# Mutating a nanobody against a secondary thiamine-phosphate synthase enzyme

The starting design is a 118-residue nanobody (VHH) modelled against the secondary thiamine-phosphate synthase enzyme of Candidatus Desantisbacteria.

Target sequence: MYSTLSVSTHKKEELVEVTDLVEKIVVEANIENGICIVYAPHTTCGLIINENADPTVCKDIISGLNKFLPHDALREFMHAEGNSPAHIKASLVGQYQVLLIENAKIVLGTWQGIFLAEFDGPRERKVLVKVIKE

Starting design: QVQLQESGGGLVQAGGSLRLSCAASGTIASIDVNGWYRQAPGKERELVAGIDKNGIRLYADSVKSRFTISRDNAKNTVYLQMNSLKPEDTAVYYCAAYFRGGGTKEYWGQGTQVTVSS

Numbering runs sequentially along each chain and follows no antibody scheme. All structures and mutation effects here come from computation, and none has been measured in an experiment.

The nanobody sits across a target strand and the neighbouring helix. In CDR2, R57 pairs its backbone with target S6, while I56 and L58 cover a hydrophobic patch formed by target L5, V7, V18, L21 and I25. Binder N54 hydrogen bonds to the backbone of target E17.

Along the helix, binder V33 rests against target D20 and L21, and framework Y37 hydrogen bonds to target K24 and E28. Salt bridges join binder K53 to target D20, binder R100 to target D20 and E23, and binder E106 to target K24. Like charges also meet: binder D32 and D52 lie near target D20, and binder E106 near target E28.

## Candidate 1: L58I

L58I, in CDR2, is predicted to bind worse than the starting design. Isoleucine still touches target L5 and I25, but binder Y37 loses its hydrogen bond to target K24. Moving the side chain's branch closer to the backbone may alter how the nanobody settles against the helix. The starting design remains the running best.

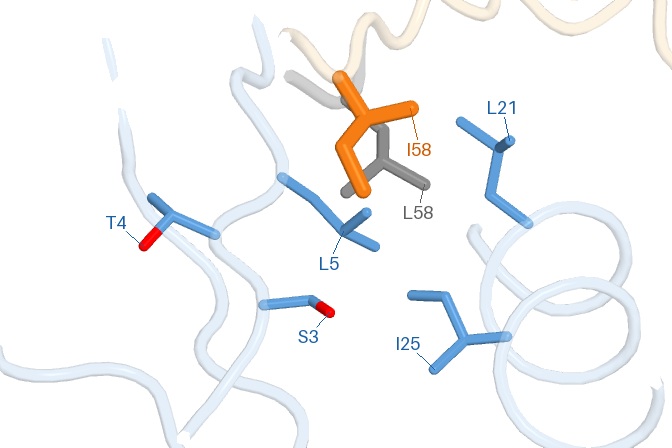
L58I beside target L5, L21 and I25, with the old side chain in gray, the new one in orange and target residues in blue. Dashes in these pictures mark polar contacts in a single prediction; the description keeps to bonds found in a majority of the models.

## Candidate 2: I56F

The CDR2 mutation I56F is expected to reduce affinity sharply. Isoleucine nestles among target L5, V7, V18 and L21, whereas the phenylalanine variant cannot be placed reliably on the target. The ring is probably too bulky for this space, and I56 stays.

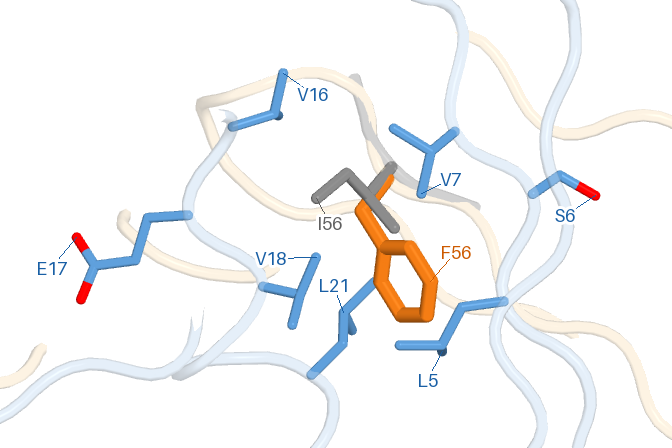
I56F laid onto the earlier design's pose, among target L5, V7, V18 and L21.

## Candidate 3: G55T

G55T, also in CDR2, is predicted to be severely damaging. Glycine only grazes target S6, and the threonine variant has no dependable binding mode, so contacts do not explain the loss. The loop may need a backbone shape that glycine adopts easily and threonine resists. G55 is retained.

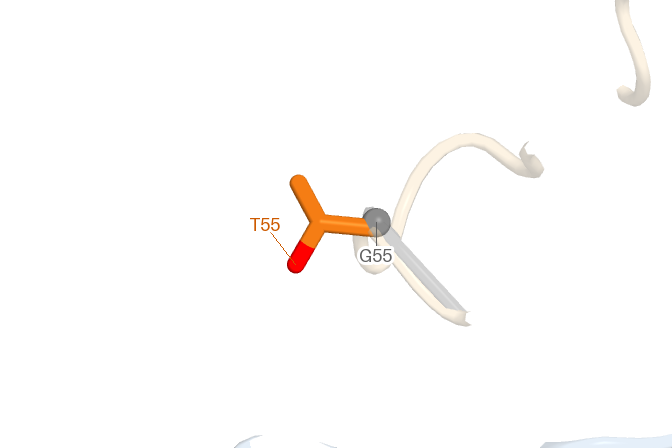
G55T, with no target residue near enough to be drawn.

## Candidate 4: L58T

With L58T, the nanobody is predicted to bind far worse. Leucine lies against target L5 and I25, but with threonine the arrangement of the complex becomes uncertain. Taken with L58I, this suggests that the site suits leucine's shape, and that a shorter, more polar side chain costs still more. L58 is kept.

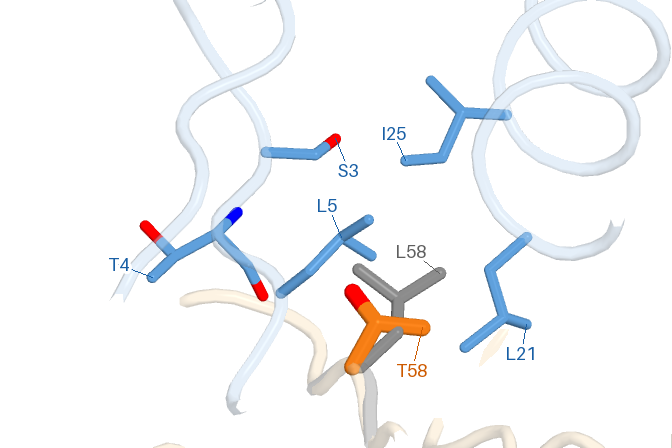
L58T superimposed on the earlier design's pose, near target L5, L21 and I25.

## Candidate 5: D52N

D52N, in CDR2, is expected to reduce affinity. Asparagine removes a negative charge near target D20, hydrogen bonds to that residue and keeps the contact with target L21. Binder Y98 also gains a contact with target K24. However, binder K53 loses its salt bridge to target D20, which may outweigh these gains. The mutation is dropped.

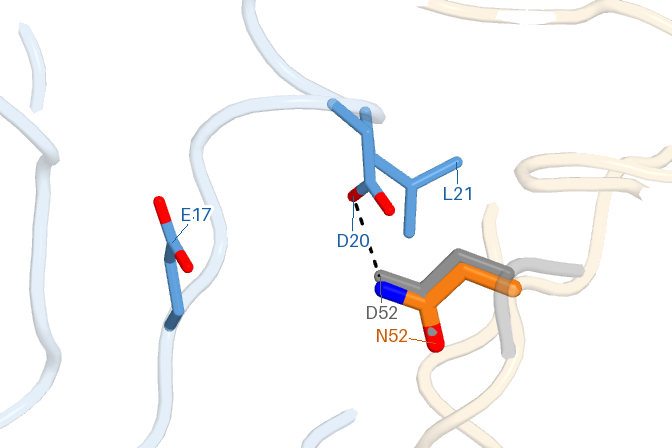
D52N with target E17, D20 and L21.

## Candidate 6: D32S

The CDR1 mutation D32S is predicted to bind better and becomes the running best. Aspartate holds a negative charge close to target D20, whereas the small, neutral serine rests against it. Binder D52 is no longer close to that charge either, and binder V33 and Y98 both gain contact with target K24. Relief of repulsion plausibly lets the loops sit more comfortably on the helix.

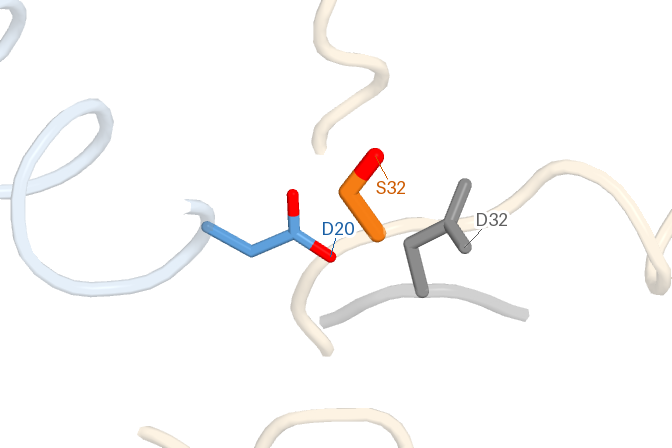
D32S next to target D20.

## Candidate 7: I56V

I56V, added to D32S, is expected to enhance affinity and is carried forward. Valine is one carbon smaller yet reaches the same target residues, L5, V7, V18 and L21. Elsewhere, binder E106 is no longer near the like charge of target E28, although binder V33 and R100 lose their packing against target K24 and E23, respectively. Given the phenylalanine result, a tight space that favors a compact hydrophobic residue is a reasonable inference.

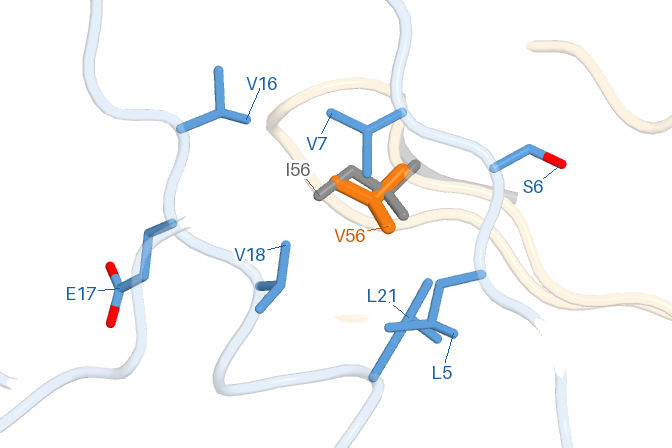
I56V among target L5, V7, V18 and L21.

## Candidate 8: Y98P

Y98P, in CDR3, is predicted to be damaging. Neither the tyrosine in the running best nor the proline holds a consistent contact with the target, so the interface offers no direct explanation. Proline restricts the backbone and lacks an amide hydrogen, which could disturb the base of the loop. Y98 stays.

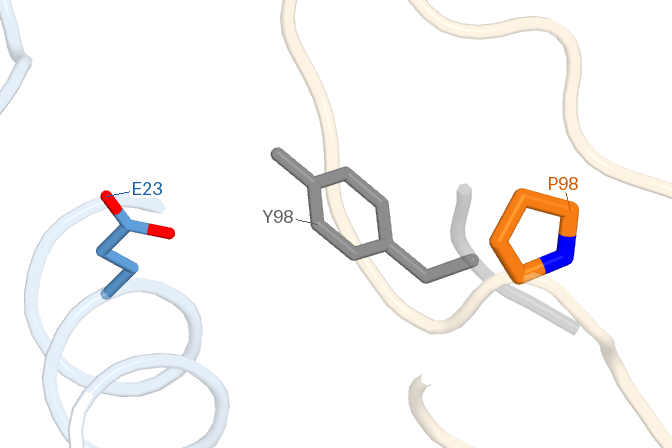
Y98P with target E23.

## Candidate 9: Y59Q

The CDR2 mutation Y59Q is predicted to be tolerated, with binding about unchanged. Tyrosine and glutamine each only brush target T4, consistent with a peripheral position that contributes little. The running best keeps Y59.

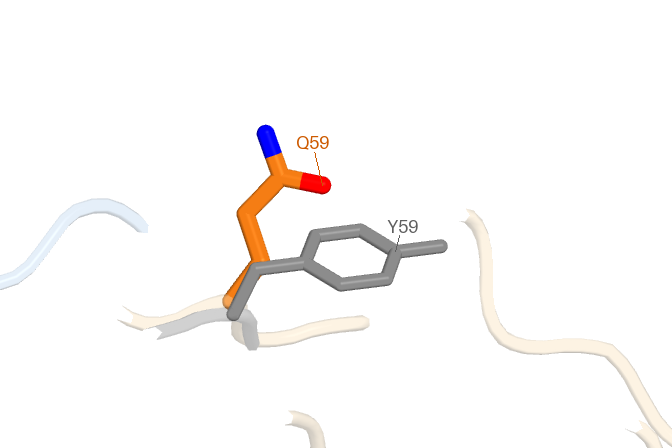
Y59Q, with no target residue within drawing range.

## Candidate 10: Y98E

Y98E is expected to leave affinity about the same. Glutamate forms a salt bridge with target K24 where tyrosine has no lasting contact, and binder L47 also meets that lysine. Meanwhile, binder S32 loses its packing against target D20, as does binder Y37 against target E28. The gains and losses may cancel, and the mutation is not adopted.

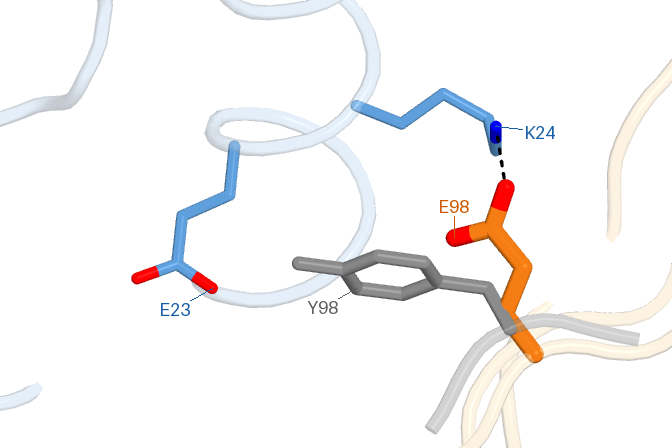
Y98E beside target E23 and K24.

## Candidate 11: R57Y

With R57Y in CDR2, the nanobody is predicted to bind about as well as the running best. Tyrosine preserves the backbone pairing and packing with target S6, gives up the hydrogen bond to target S8, and replaces the salt bridge to target E124 with a hydrogen bond. Binder V33 gains contact with target K24, and binder Y98 and R100 with target E23. These additions may compensate, or the backbone pairing may be what matters most here. R57 remains.

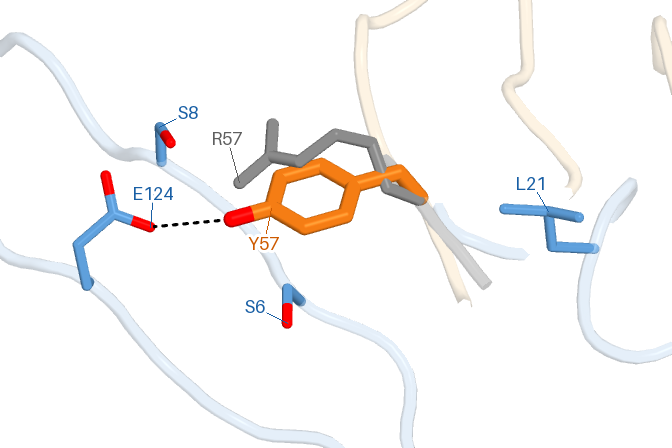
R57Y with target S6, S8, L21 and E124.

## Candidate 12: T104N

T104N, in CDR3, is predicted to be advantageous and joins D32S and I56V in the running best. Threonine has no stable partner, while asparagine lies against K105 in a target loop. Binder V33 and R100 regain their packing against target K24 and E23, though binder E106 again approaches the like charge of target E28. The longer polar side chain may provide an extra foothold that steadies CDR3.

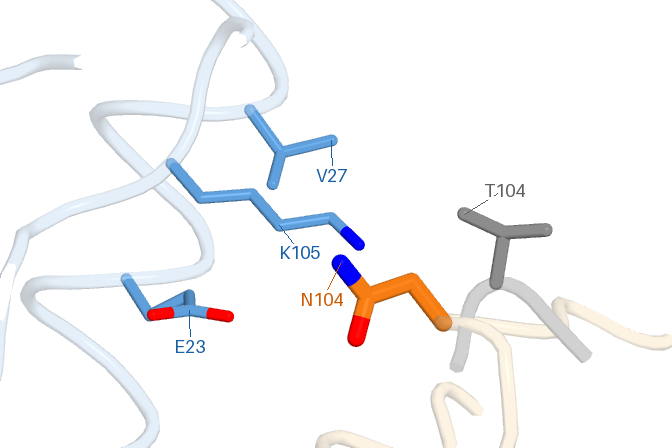
T104N near target E23, V27 and K105.

## Candidate 13: N54D

N54D, in CDR2, is expected to reduce affinity greatly. Asparagine hydrogen bonds to the backbone of target E17, but aspartate merely skims target V16 and E17. Contacts also disappear between binder V33 and target K24, binder L58 and target L21, and binder N104 and target K105. Charged aspartate cannot donate a side-chain hydrogen bond and brings an acid close to a glutamate, and both probably contribute. N54 is kept.

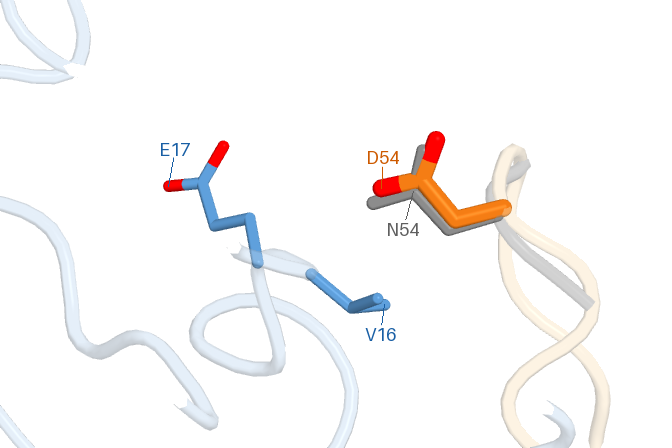
N54D beside target V16 and E17.

## Candidate 14: K53H

The CDR2 mutation K53H is predicted to bind worse. In the running best, lysine makes only marginal contact with target D20, and histidine forms a hydrogen bond to it. Yet binder V33, L58 and R100 lose their packing against target K24, L21 and E23, respectively. The new bond may come at the expense of the wider fit, and losing a positive charge near an acidic surface could add to the cost. K53 stays.

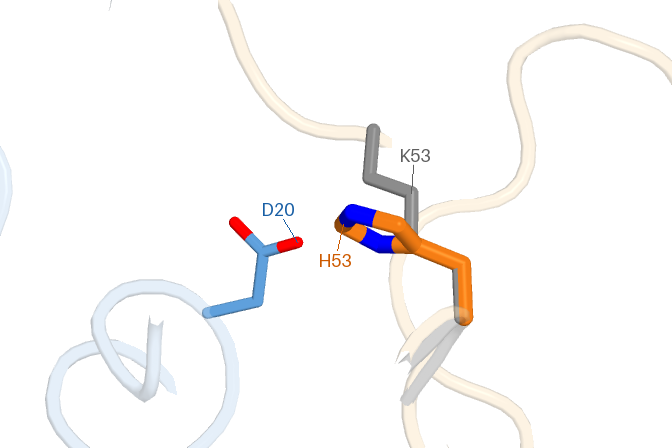
K53H next to target D20.

## Candidate 15: V56I

V56I restores the original residue and is predicted to be damaging. Isoleucine touches target V16 in addition to the L5, V7, V18 and L21 that valine reaches. The broader contact may reflect crowding, in line with the predicted order of valine, then isoleucine, then phenylalanine. V56 is retained.

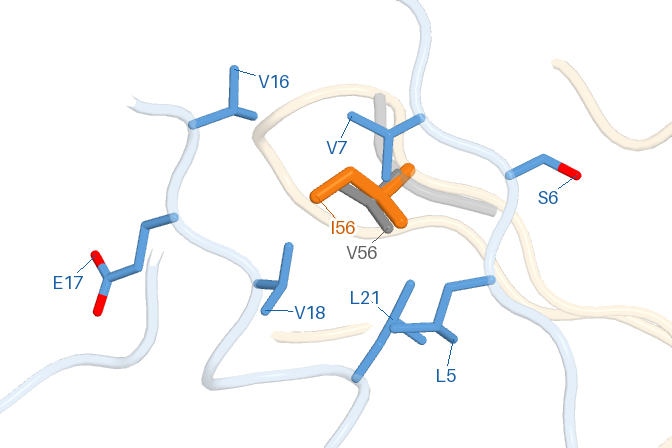
V56I among target L5, V7, V16, V18 and L21.

## Candidate 16: N54I

With N54I, the nanobody is predicted to bind worse. Isoleucine leans on target E17 but cannot make the hydrogen bond to its backbone, and binder L58 and N104 lose contact with target L21 and K105. The penalty is milder than for aspartate, suggesting that losing the bond is costly and adding a negative charge more so. The running best is unchanged.

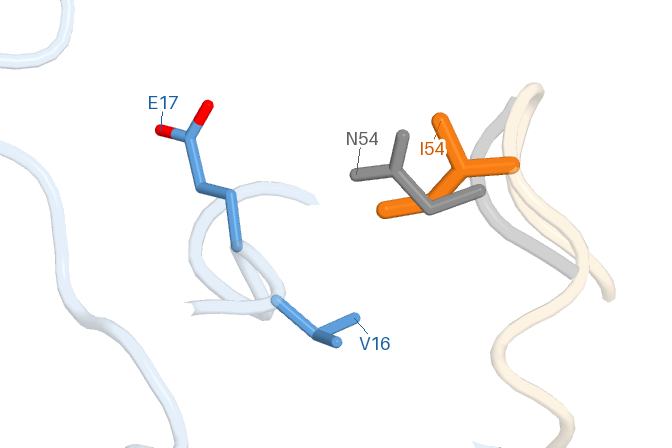
N54I beside target V16 and E17.

## Candidate 17: S32Q

S32Q is expected to reduce affinity. Serine sits against target D20, whereas the longer glutamine hardly engages it. Binder V33, L58 and N104 also lose their respective contacts with target K24, L21 and K105. Since both side chains are neutral, small size appears to matter here as well as charge. S32 stays.

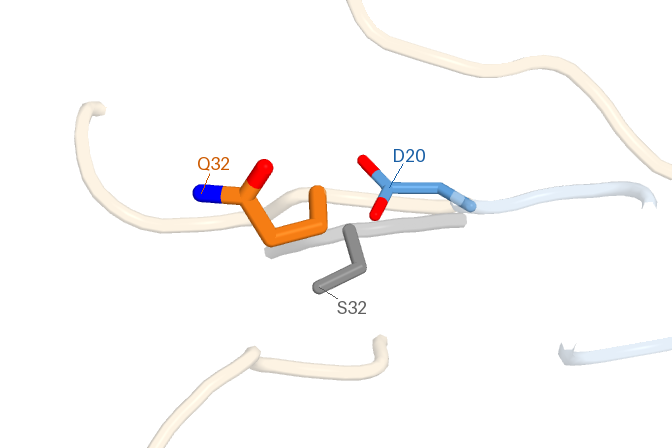
S32Q with target D20.

## Candidate 18: S32D

The reversion S32D is predicted to bind worse and is not kept. It puts a negative charge back beside target D20, and binder V33, L58 and N104 lose the same contacts as with glutamine. Repulsion, perhaps with added bulk, is the likely cause.

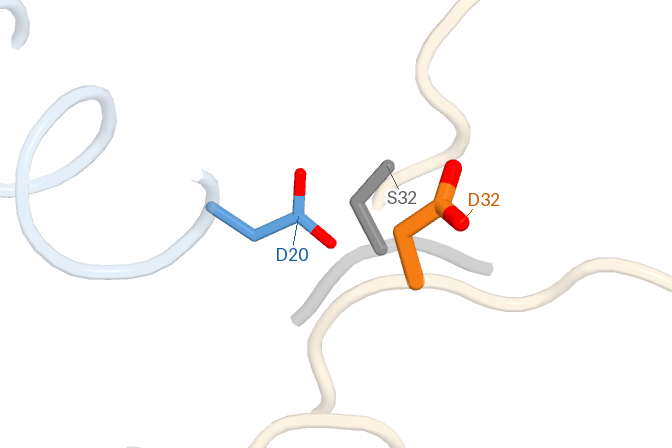
S32D with target D20.

## The final design: D32S, I56V and T104N

The best design overall is candidate 12, which carries D32S, I56V and T104N. It is predicted to bind far better than the starting design, and its interface is modelled with confidence.

Final sequence: QVQLQESGGGLVQAGGSLRLSCAASGTIASISVNGWYRQAPGKERELVAGIDKNGVRLYADSVKSRFTISRDNAKNTVYLQMNSLKPEDTAVYYCAAYFRGGGNKEYWGQGTQVTVSS

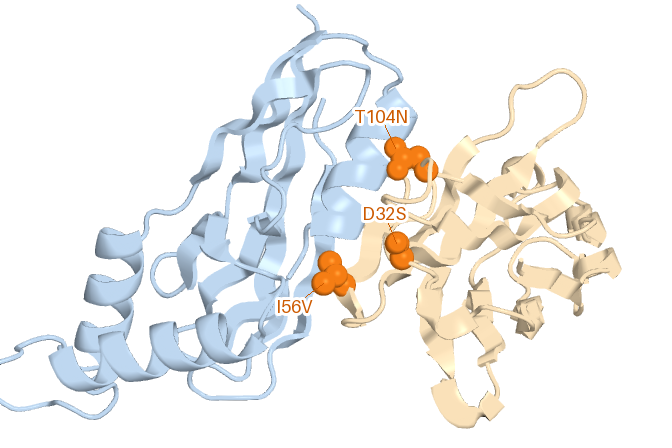
The whole final complex, with the target in pale blue, the binder in pale orange and the side chains that differ from the start as orange spheres.

## What this target wants from a binder

On the target's hydrophobic patch, the predictions favor closely fitted aliphatic side chains: a compact valine at binder position 56 and leucine at 58. Beside them, they favor glycine at 55 and asparagine at 54, which hydrogen bonds to the backbone of target E17. Binder position 57 pairs with target S6 through its backbone and accepts arginine or tyrosine.

Around target D20, the predictions favor a small, neutral serine at binder position 32, with D52 and K53 left in place. Asparagine at binder position 104 extends the interface to target K105. Binder V33, Y37, R100 and E106 supply packing, hydrogen bonds and salt bridges along the helix, though no mutation tests them. Glutamine at binder position 59 and glutamate at 98 are predicted to be tolerated.

In the binder, the predictions argue against acids at 32 and 54, extra bulk at 32, 55 and 56, isoleucine at 54, isoleucine or threonine at 58, and proline at 98. They also favor preserving the fit of the whole interface over gaining a local hydrogen bond or salt bridge at the cost of contacts elsewhere.